# Reshaping a nanobody for FliW

A phenylalanine follows a proline and a glycine in a loop of the flagellar assembly factor FliW, the target of this nanobody. Every structure here is computed, and each verdict on binding rests on those models rather than on measurement.

Target: MQIQTSRFGLLNLEETTFICFPWGIPGFENLKRYVLLQHRDGPFQWLQAVDDPDVAFVVCPPEVVGVLYRIGSDQGKPIRVEKAEDLAVFVLVSFDRAGKNIRAHLRSPLLVNAATREGYQWILDAEDLPKVTVPAPQKEPGKTSTP

Starting nanobody: EVQLVESGGGLVQAGDSLRLSCTASGRTDDNYIMAWFRQAPGKEREFVSVIDLLDGGTDYADSVRGRFSISADSAKNTVYLQMNSLKPEDTAVYYCAVGRSWLWNYGYRPSAYHHWGQGTQVTVSS

In silico complex, binder last:
């Protein structure tokens, strides 16, 4: 399938690589289909909307930003998680205008079932906040999204 | 629940300045962006400016860049829009809006914002 992107141009991707967000991502509820695109060799990836060339989120695994989420079985039910190893967690990150600082959005991880290829954004309340294993990055020299 | 109250609108002459305020309450952290939008009669709501409450980063629509300045006072939970060198085409209802910080790169889109103020009228006469 051909996918138009503003950052990568026209891509040919198999629909089997798409991740369905049945409820979208808050702010973009109409966009249901996403694909993970590698950003160089670093730990960051682009979660590119299939149906809007201009919409993509930068994501990374929680360990990249030094946190661990406590995820009960109830959190996997909306995306039909049956095995713990099928559950992937991504942290959304954003960059300031100069691209010098990153911000990890720790209260709003994405949960993805690798087996069903379904995901949703979990908005945490206070009792579900992640444990910090190292300080969260603020002005880390490892910024990677300079096109 | 975040609640937004705008103030500072009014009638001014071209070339004048005006400062809008938006007081936000109910925030539990600094993981928000706040923006100003405006809507002139018969037009769609358009982006004016956005600020990231964590690091103070700002952006502006091209039509107001250099004339308008957005800022925040975290002690007062208030965001300001300083509007200088006002023109008749700046006449509109100005809305304050709040969205989540991960939507920063889409801050020009109304869909990025989940709470909106009631709006304050700014009228610039020639």
């Amino acid at each position: 399938m051909q996918i138009q992107t503003s950052r990568f141009g026209l891509l040919n991707l198999e629909e089997t690589t798409f991740i369905c967000f049945p409820w979208g991502i808050p702010g973009f509820e109409n966009l249901k289909r996403y694909v993970l695109l590698q950003h160089r060799d670093g730990p960051f990836q682009w979660l590119q909307a299939v149906d809007d060339p201009d919409v993509a989120f930068v994501v990374c695994p929680p360990e990249v930003v030094g946190v661990l989420y406590r995820i009960g079985s109830d959190q996997g039910k909306p995306i039909r998680v049956e095995k713990a190893e099928d559950l992937a967690v991504f942290v959304l990150v954003s960059f300031d205008r100069a691209g010098k600082n990153i911000r990890a959005h720790l209260r709003s991880p994405l949960l993805v079932n690798a087996a069903t290829r379904e995901g949703y954004q979990w908005i945490l309340d206070a009792e579900d906040l992640p444990k910090v294993t190292v300080p969260a990055p603020q002005k880390e020299p490892g910024k990677t999204s300079t096109p | 629940e975040v609640q937004l109250v705008e103030s500072g609108g009014g009638l001014v002459q071209a070339g004048d300045s005006l400062r809008l305020s938006c007081t936000a309450s109910g925030r539990t952290d600094d993981n928000y962006i706040m923006a100003w939008f405006r809507q002139a009669p018969g037009k769609e709501r358009e982006f004016v400016s956005v600020i990231d409450l964590l690091d103070g980063g700002t952006d502006y629509a091209d039509s107001v860049r250099g004339r308008f300045s957005i800022s925040a006072d975290s002690a007062k939970n208030t965001v300001y829009l300083q509007m200088n060198s006002l023109k008749p085409e700046d006449t509109a209802v100005y809305y304050c809006a709040v969205g989540r910080s991960w939507l920063w790169n889409y801050g020009y889109r109304p869909s990025a914002y989940h709470h909106w103020g009631q709006g304050t009228q700014v009228t610039v006469s020639s």

Numbering is sequential along each chain, with no antibody scheme. Each candidate is built from, and compared with, the best so far: the working design.

## A112V

Binder Ala112 lies in CDR3, its contacts unknown because the starting nanobody cannot be placed reliably. True or false: A112V would boost predicted affinity?

True, and it is kept. Val112 rests against target Gly27 and Phe28, where extra nonpolar bulk probably helps seat the loop.

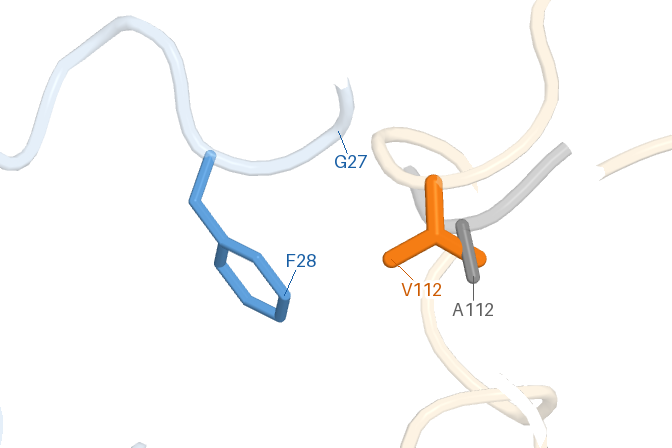
A112V, with the old side chain gray, the new one orange, and target Gly27 and Phe28 blue. Each close-up shows one of several predicted models, with close polar atoms joined by dashes; a bond that most other predictions lack is treated as absent in the text.

## W102H/Y106I

In CDR3, Trp102 contacts target Leu92, His105, Ser108, Gln121 and Ile123. Binder Tyr106 meets target Phe28 and Val55, hydrogen-bonding to Arg7 and the Asp54 and Ala56 backbone. Does W102H/Y106I improve modelled binding, or is it a liability?

It's a severe liability. No dependable pose remains, plausibly through lost aromatic surface and hydrogen bonds, though neither mutation is isolated.

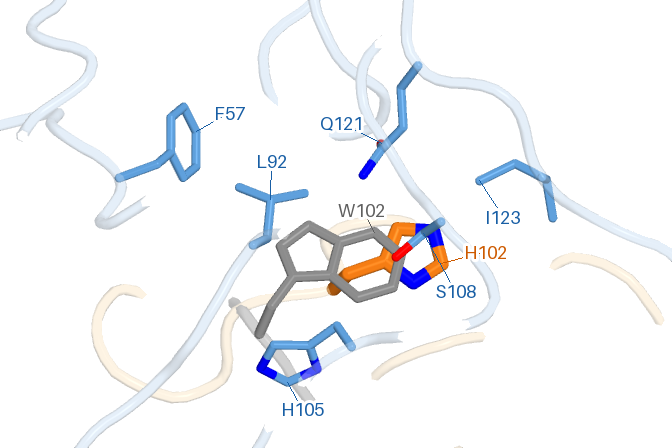
W102H among target Leu92, His105 and Gln121.

## D55R/T58W

In CDR2, Asp55 grazes target Arg103, and Thr58 target Arg97. Should D55R/T58W be considered a downgrade?

Yes, a predicted downgrade. Placement becomes uncertain, perhaps from positive charge near the target's arginines, perhaps from tryptophan's bulk.

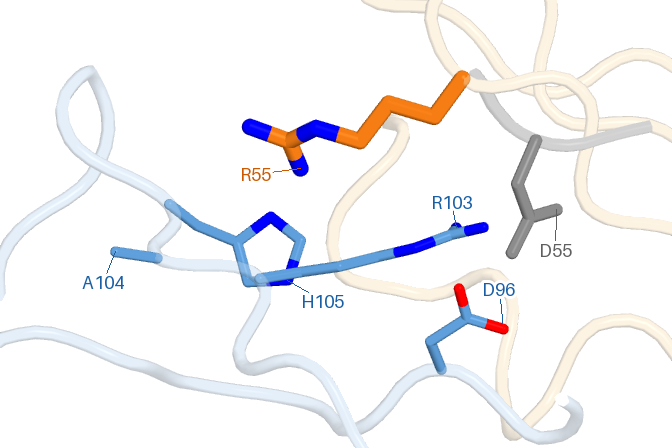
D55R near target Asp96, Arg103 and His105.

## G57P/R109H

CDR2's Gly57 brushes target Arg97, while CDR3's Arg109 lies against target Phe28 and salt-bridges target Asp52. Does G57P/R109H make a weaker binder?

Yes, much weaker in prediction. The model finds no convincing complex; proline may distort CDR2, and histidine probably cannot sustain the bridge.

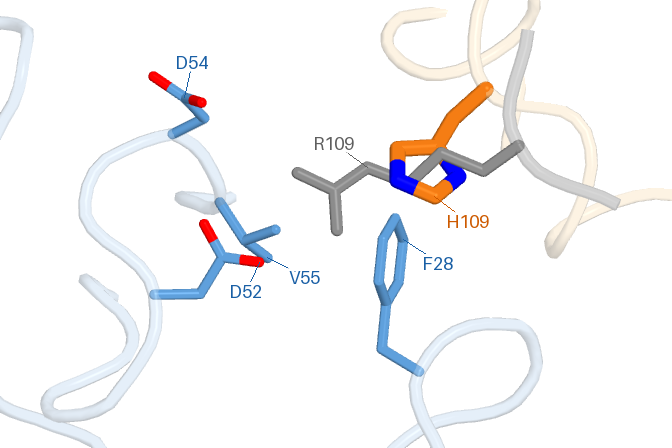
R109H near target Phe28 and Asp52.

## R109E

If you tried R109E alone, reversing the binder's charge beside target Asp52 and Phe28, what would you anticipate?

A steep decline in predicted binding. The pose is unreliable, likely because repulsion replaces a salt bridge.

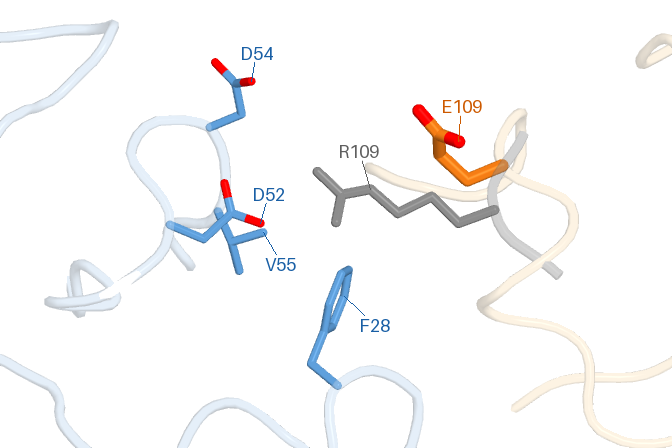
R109E near target Phe28, Asp52 and Asp54.

## V112L

Binder Val112 touches target Gly27 and Phe28. True or false: V112L would raise computed affinity?

False; it falls. Leucine, like alanine, yields no trustworthy pose, suggesting that this spot suits valine's intermediate size or branching.

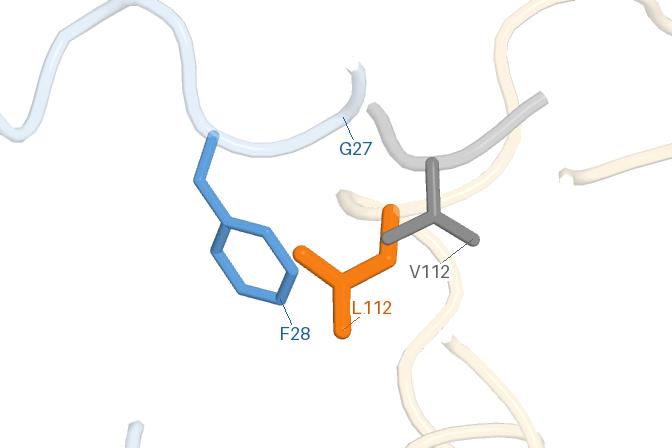
V112L beside target Gly27 and Phe28.

## D59E/G107A

Neither CDR2's Asp59 nor CDR3's Gly107 touches FliW consistently. Does D59E/G107A help binding, or hinder it?

It helps predicted binding, and both mutations join the working design. Glu59 contacts and salt-bridges target Arg97, while Ala107 has no lasting partner. Binder Trp102 gains a hydrogen bond to target Pro26's backbone, and binder Leu103 reaches target Gly27. The bridge or a stiffer CDR3 could be responsible.

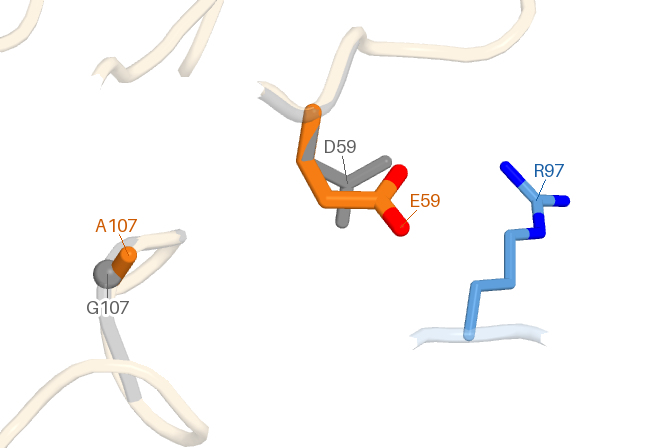
D59E/G107A with target Arg97, the old binder overlaid on the new pose.

## N31I

CDR1's Asn31 skims target Arg107 and Ser108. Is N31I a step down from the working design?

Yes, predicted binding drops. Ile31 holds no steady contact. Binder Ser101 loses its hydrogen bond to target His105, binder Leu103 trades target Gly27 for Phe57, and binder Leu54 meets target Arg107. A polar residue may better preserve the loops' arrangement.

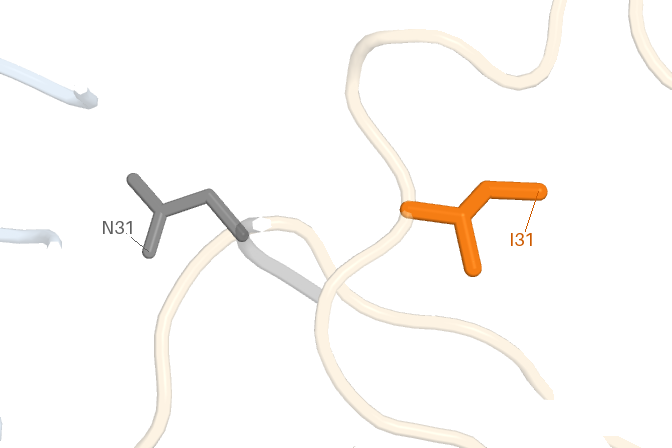
N31I, with the old binder overlaid on the new pose.

## L103D

CDR3's Leu103 sits against target Gly27 and Phe28. Does L103D weaken modelled binding?

Yes, greatly. The nanobody cannot be docked with confidence, probably because burying a charge against this nonpolar patch is costly.

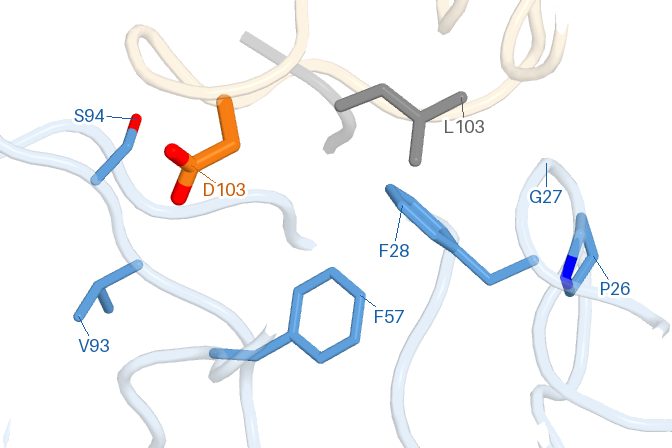
L103D near target Gly27, Phe28 and Phe57.

## E59D/R100Y

Binder Glu59 salt-bridges target Arg97, and CDR3's Arg100 just reaches target Ile123. What would you expect from E59D/R100Y?

A predicted improvement, and both are carried forward. The restored Asp59 keeps the bridge, and Tyr100 lies against target Pro26. Aromatic rings pair well with proline, a plausible explanation, although neither mutation is tested alone.

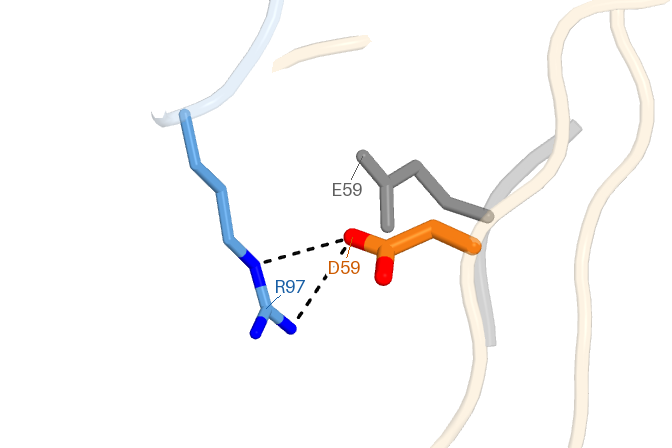
E59D beside target Arg97.

## L103G/R109L

Binder Leu103 covers target Gly27 and Phe28, and binder Arg109 pairs with target Asp52. True or false: L103G/R109L would increase affinity?

False; predicted affinity goes down. Gly103 only grazes Phe28, Leu109 finds no stable partner, and binder Asp29 loses its bridge to target Arg107. Lost packing and lost charge pairing may both contribute.

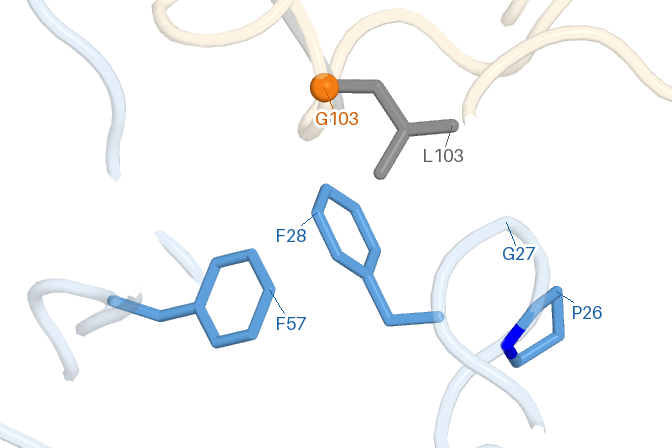
L103G near target Gly27 and Phe28.

## D52P/Y106Q

The binder's own Asp52, in CDR2, salt-bridges target Arg103. Binder Tyr106 still engages target Arg7, Phe28 and Asp54 through Ala56. Is D52P/Y106Q an asset or a liability?

A large predicted liability. No credible pose emerges, possibly because a salt bridge and a well-connected ring disappear together.

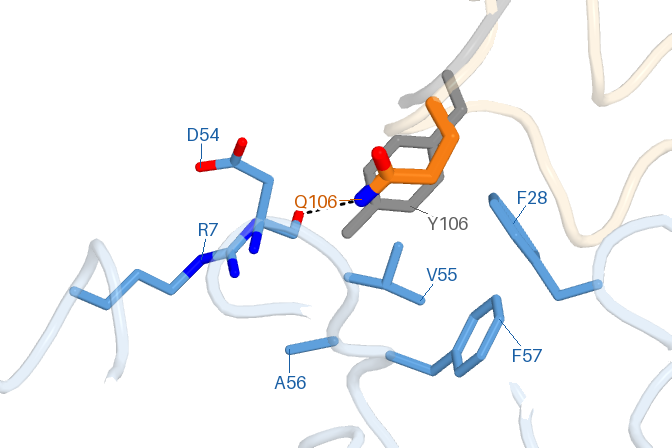
Y106Q near target Arg7, Phe28 and Val55.

## L54D

CDR2's Leu54 leans on target Arg103. Should L54D count as a downgrade?

No, essentially a lateral move in predicted binding, so leucine stays. The new aspartate contacts and salt-bridges Arg103, which also gains a hydrogen bond from binder Ser101. Binder Trp102 loses packing against target Pro26, perhaps offsetting those gains.

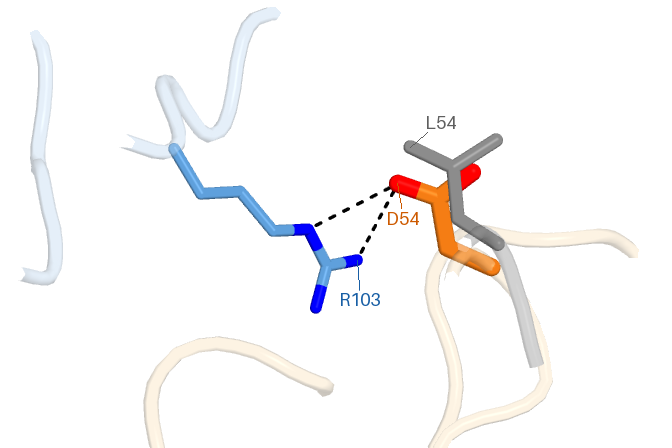
L54D beside target Arg103.

## W102Y

Binder Trp102 nestles among target Pro26, Leu92, His105, Ser108, Gln121 and Ile123, hydrogen-bonding to Pro26's backbone. Does W102Y make a weaker binder?

No, a far stronger one in prediction, and it becomes the working design. Tyr102 retains the backbone bond, adds a hydrogen bond to target Gln121, and reaches target Ile25 and Phe57. The smaller ring probably fits this pocket better. Elsewhere, binder Asn31 bonds to target Ser108, while binder Leu54 and Arg65 lose their respective encounters with target Arg103 and Arg97.

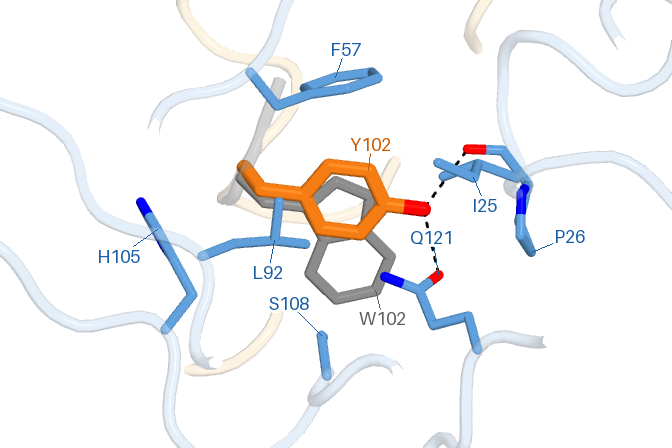
W102Y among target Ile25, Pro26, Phe57 and Gln121.

## T28I/G57I

CDR1's Thr28 and CDR2's Gly57 have no persistent target contacts. What would you anticipate from T28I/G57I?

Better predicted binding, so both stay. Ile28 remains unengaged, but binder Ile57 and Leu54 settle against target Arg103 as binder Asp55 loses packing there. Binder Tyr102's backbone bonds to target His105. Covering the arginine's hydrocarbon stem may help, though the two mutations' effects cannot be separated.

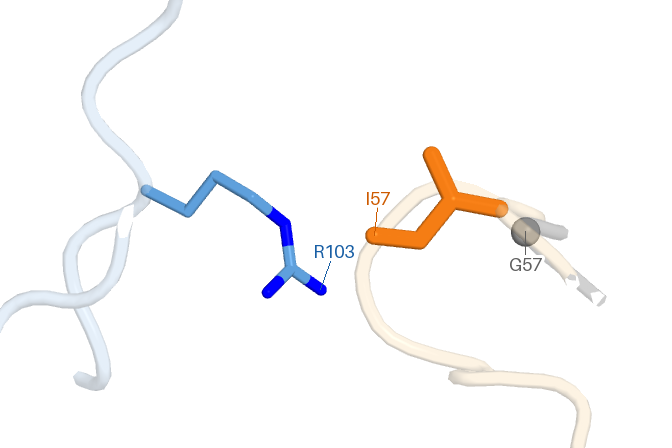
G57I beside target Arg103.

## N31W/S101Y

Binder Asn31 touches target Arg107 and hydrogen-bonds to Ser108; CDR3's Ser101 bonds to target His105. True or false: N31W/S101Y would boost affinity?

False; predicted affinity falls sharply. The pose is left undetermined, perhaps because large rings crowd spots suited to small polar groups.

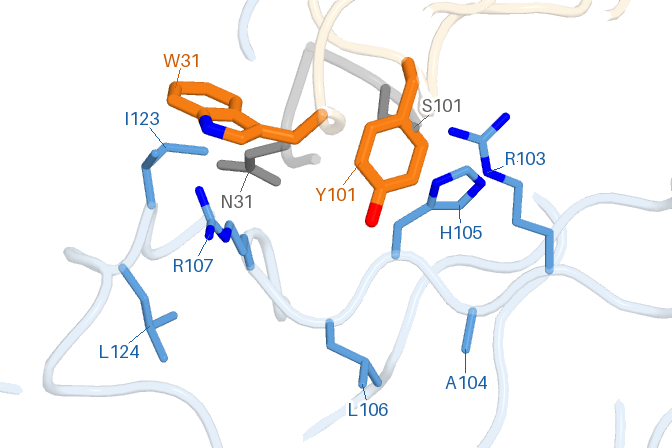
N31W/S101Y near target His105 and Arg107.

## Y102F

Binder Tyr102 fills its pocket, its side chain hydrogen-bonding to target Gln121 and Pro26's backbone. Does Y102F improve binding, or is it a liability?

Neither; it is predicted to be neutral, and tyrosine stays. Phe102 keeps the packing and adds some against Pro26, but makes no hydrogen bonds, and binder Leu103 leaves target Gly27. Ring fit therefore seems to matter more than the hydroxyl.

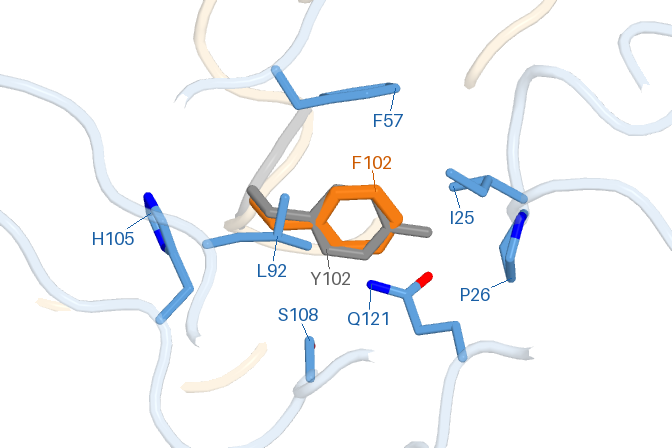
Y102F among target Pro26, Phe57, Leu92 and Gln121.

## What does FliW want from a binder?

The best design carries T28I/G57I/R100Y/W102Y/G107A/A112V, with a confidently modelled interface and far better predicted binding than the start.

Its sequence: EVQLVESGGGLVQAGDSLRLSCTASGRIDDNYIMAWFRQAPGKEREFVSVIDLLDGITDYADSVRGRFSISADSAKNTVYLQMNSLKPEDTAVYYCAVGYSYLWNYAYRPSVYHHWGQGTQVTVSS

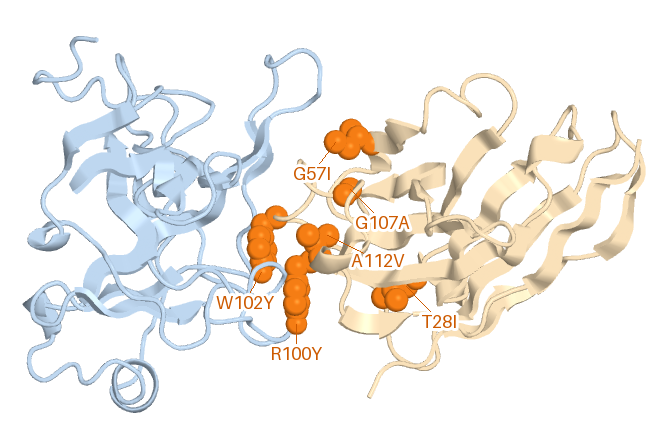
The whole complex, with FliW pale blue, the nanobody pale orange, and side chains that differ from the start as orange spheres.

The predictions favor a CDR3 that covers the target's Ile25 to Phe28 loop with nonpolar surface. On the binder, that means tyrosine or phenylalanine at 102, leucine at 103 and valine at 112. Tyrosines at 100 and 106 also appear useful, though that evidence comes from paired mutations.

Around this core, the favored design sets binder Asp29 and Asp30 against target Arg107, binder Asp52 and Asp55 against target Arg103, and binder Asp59 against target Arg97. Binder Leu54 and Ile57 add packing, while its Asn31 and Ser101 supply compact hydrogen-bonding groups. Binder Arg109 is worth keeping: its salt bridge is absent from the last model, yet every candidate replacing it fares worse.

The models argue against acids at binder positions 103 and 109, leucine at 112 and isoleucine at 31. Less certainly, they disfavor prolines in CDR2, added positive charge facing the target's arginines, and bulky rings at binder positions 31 and 101.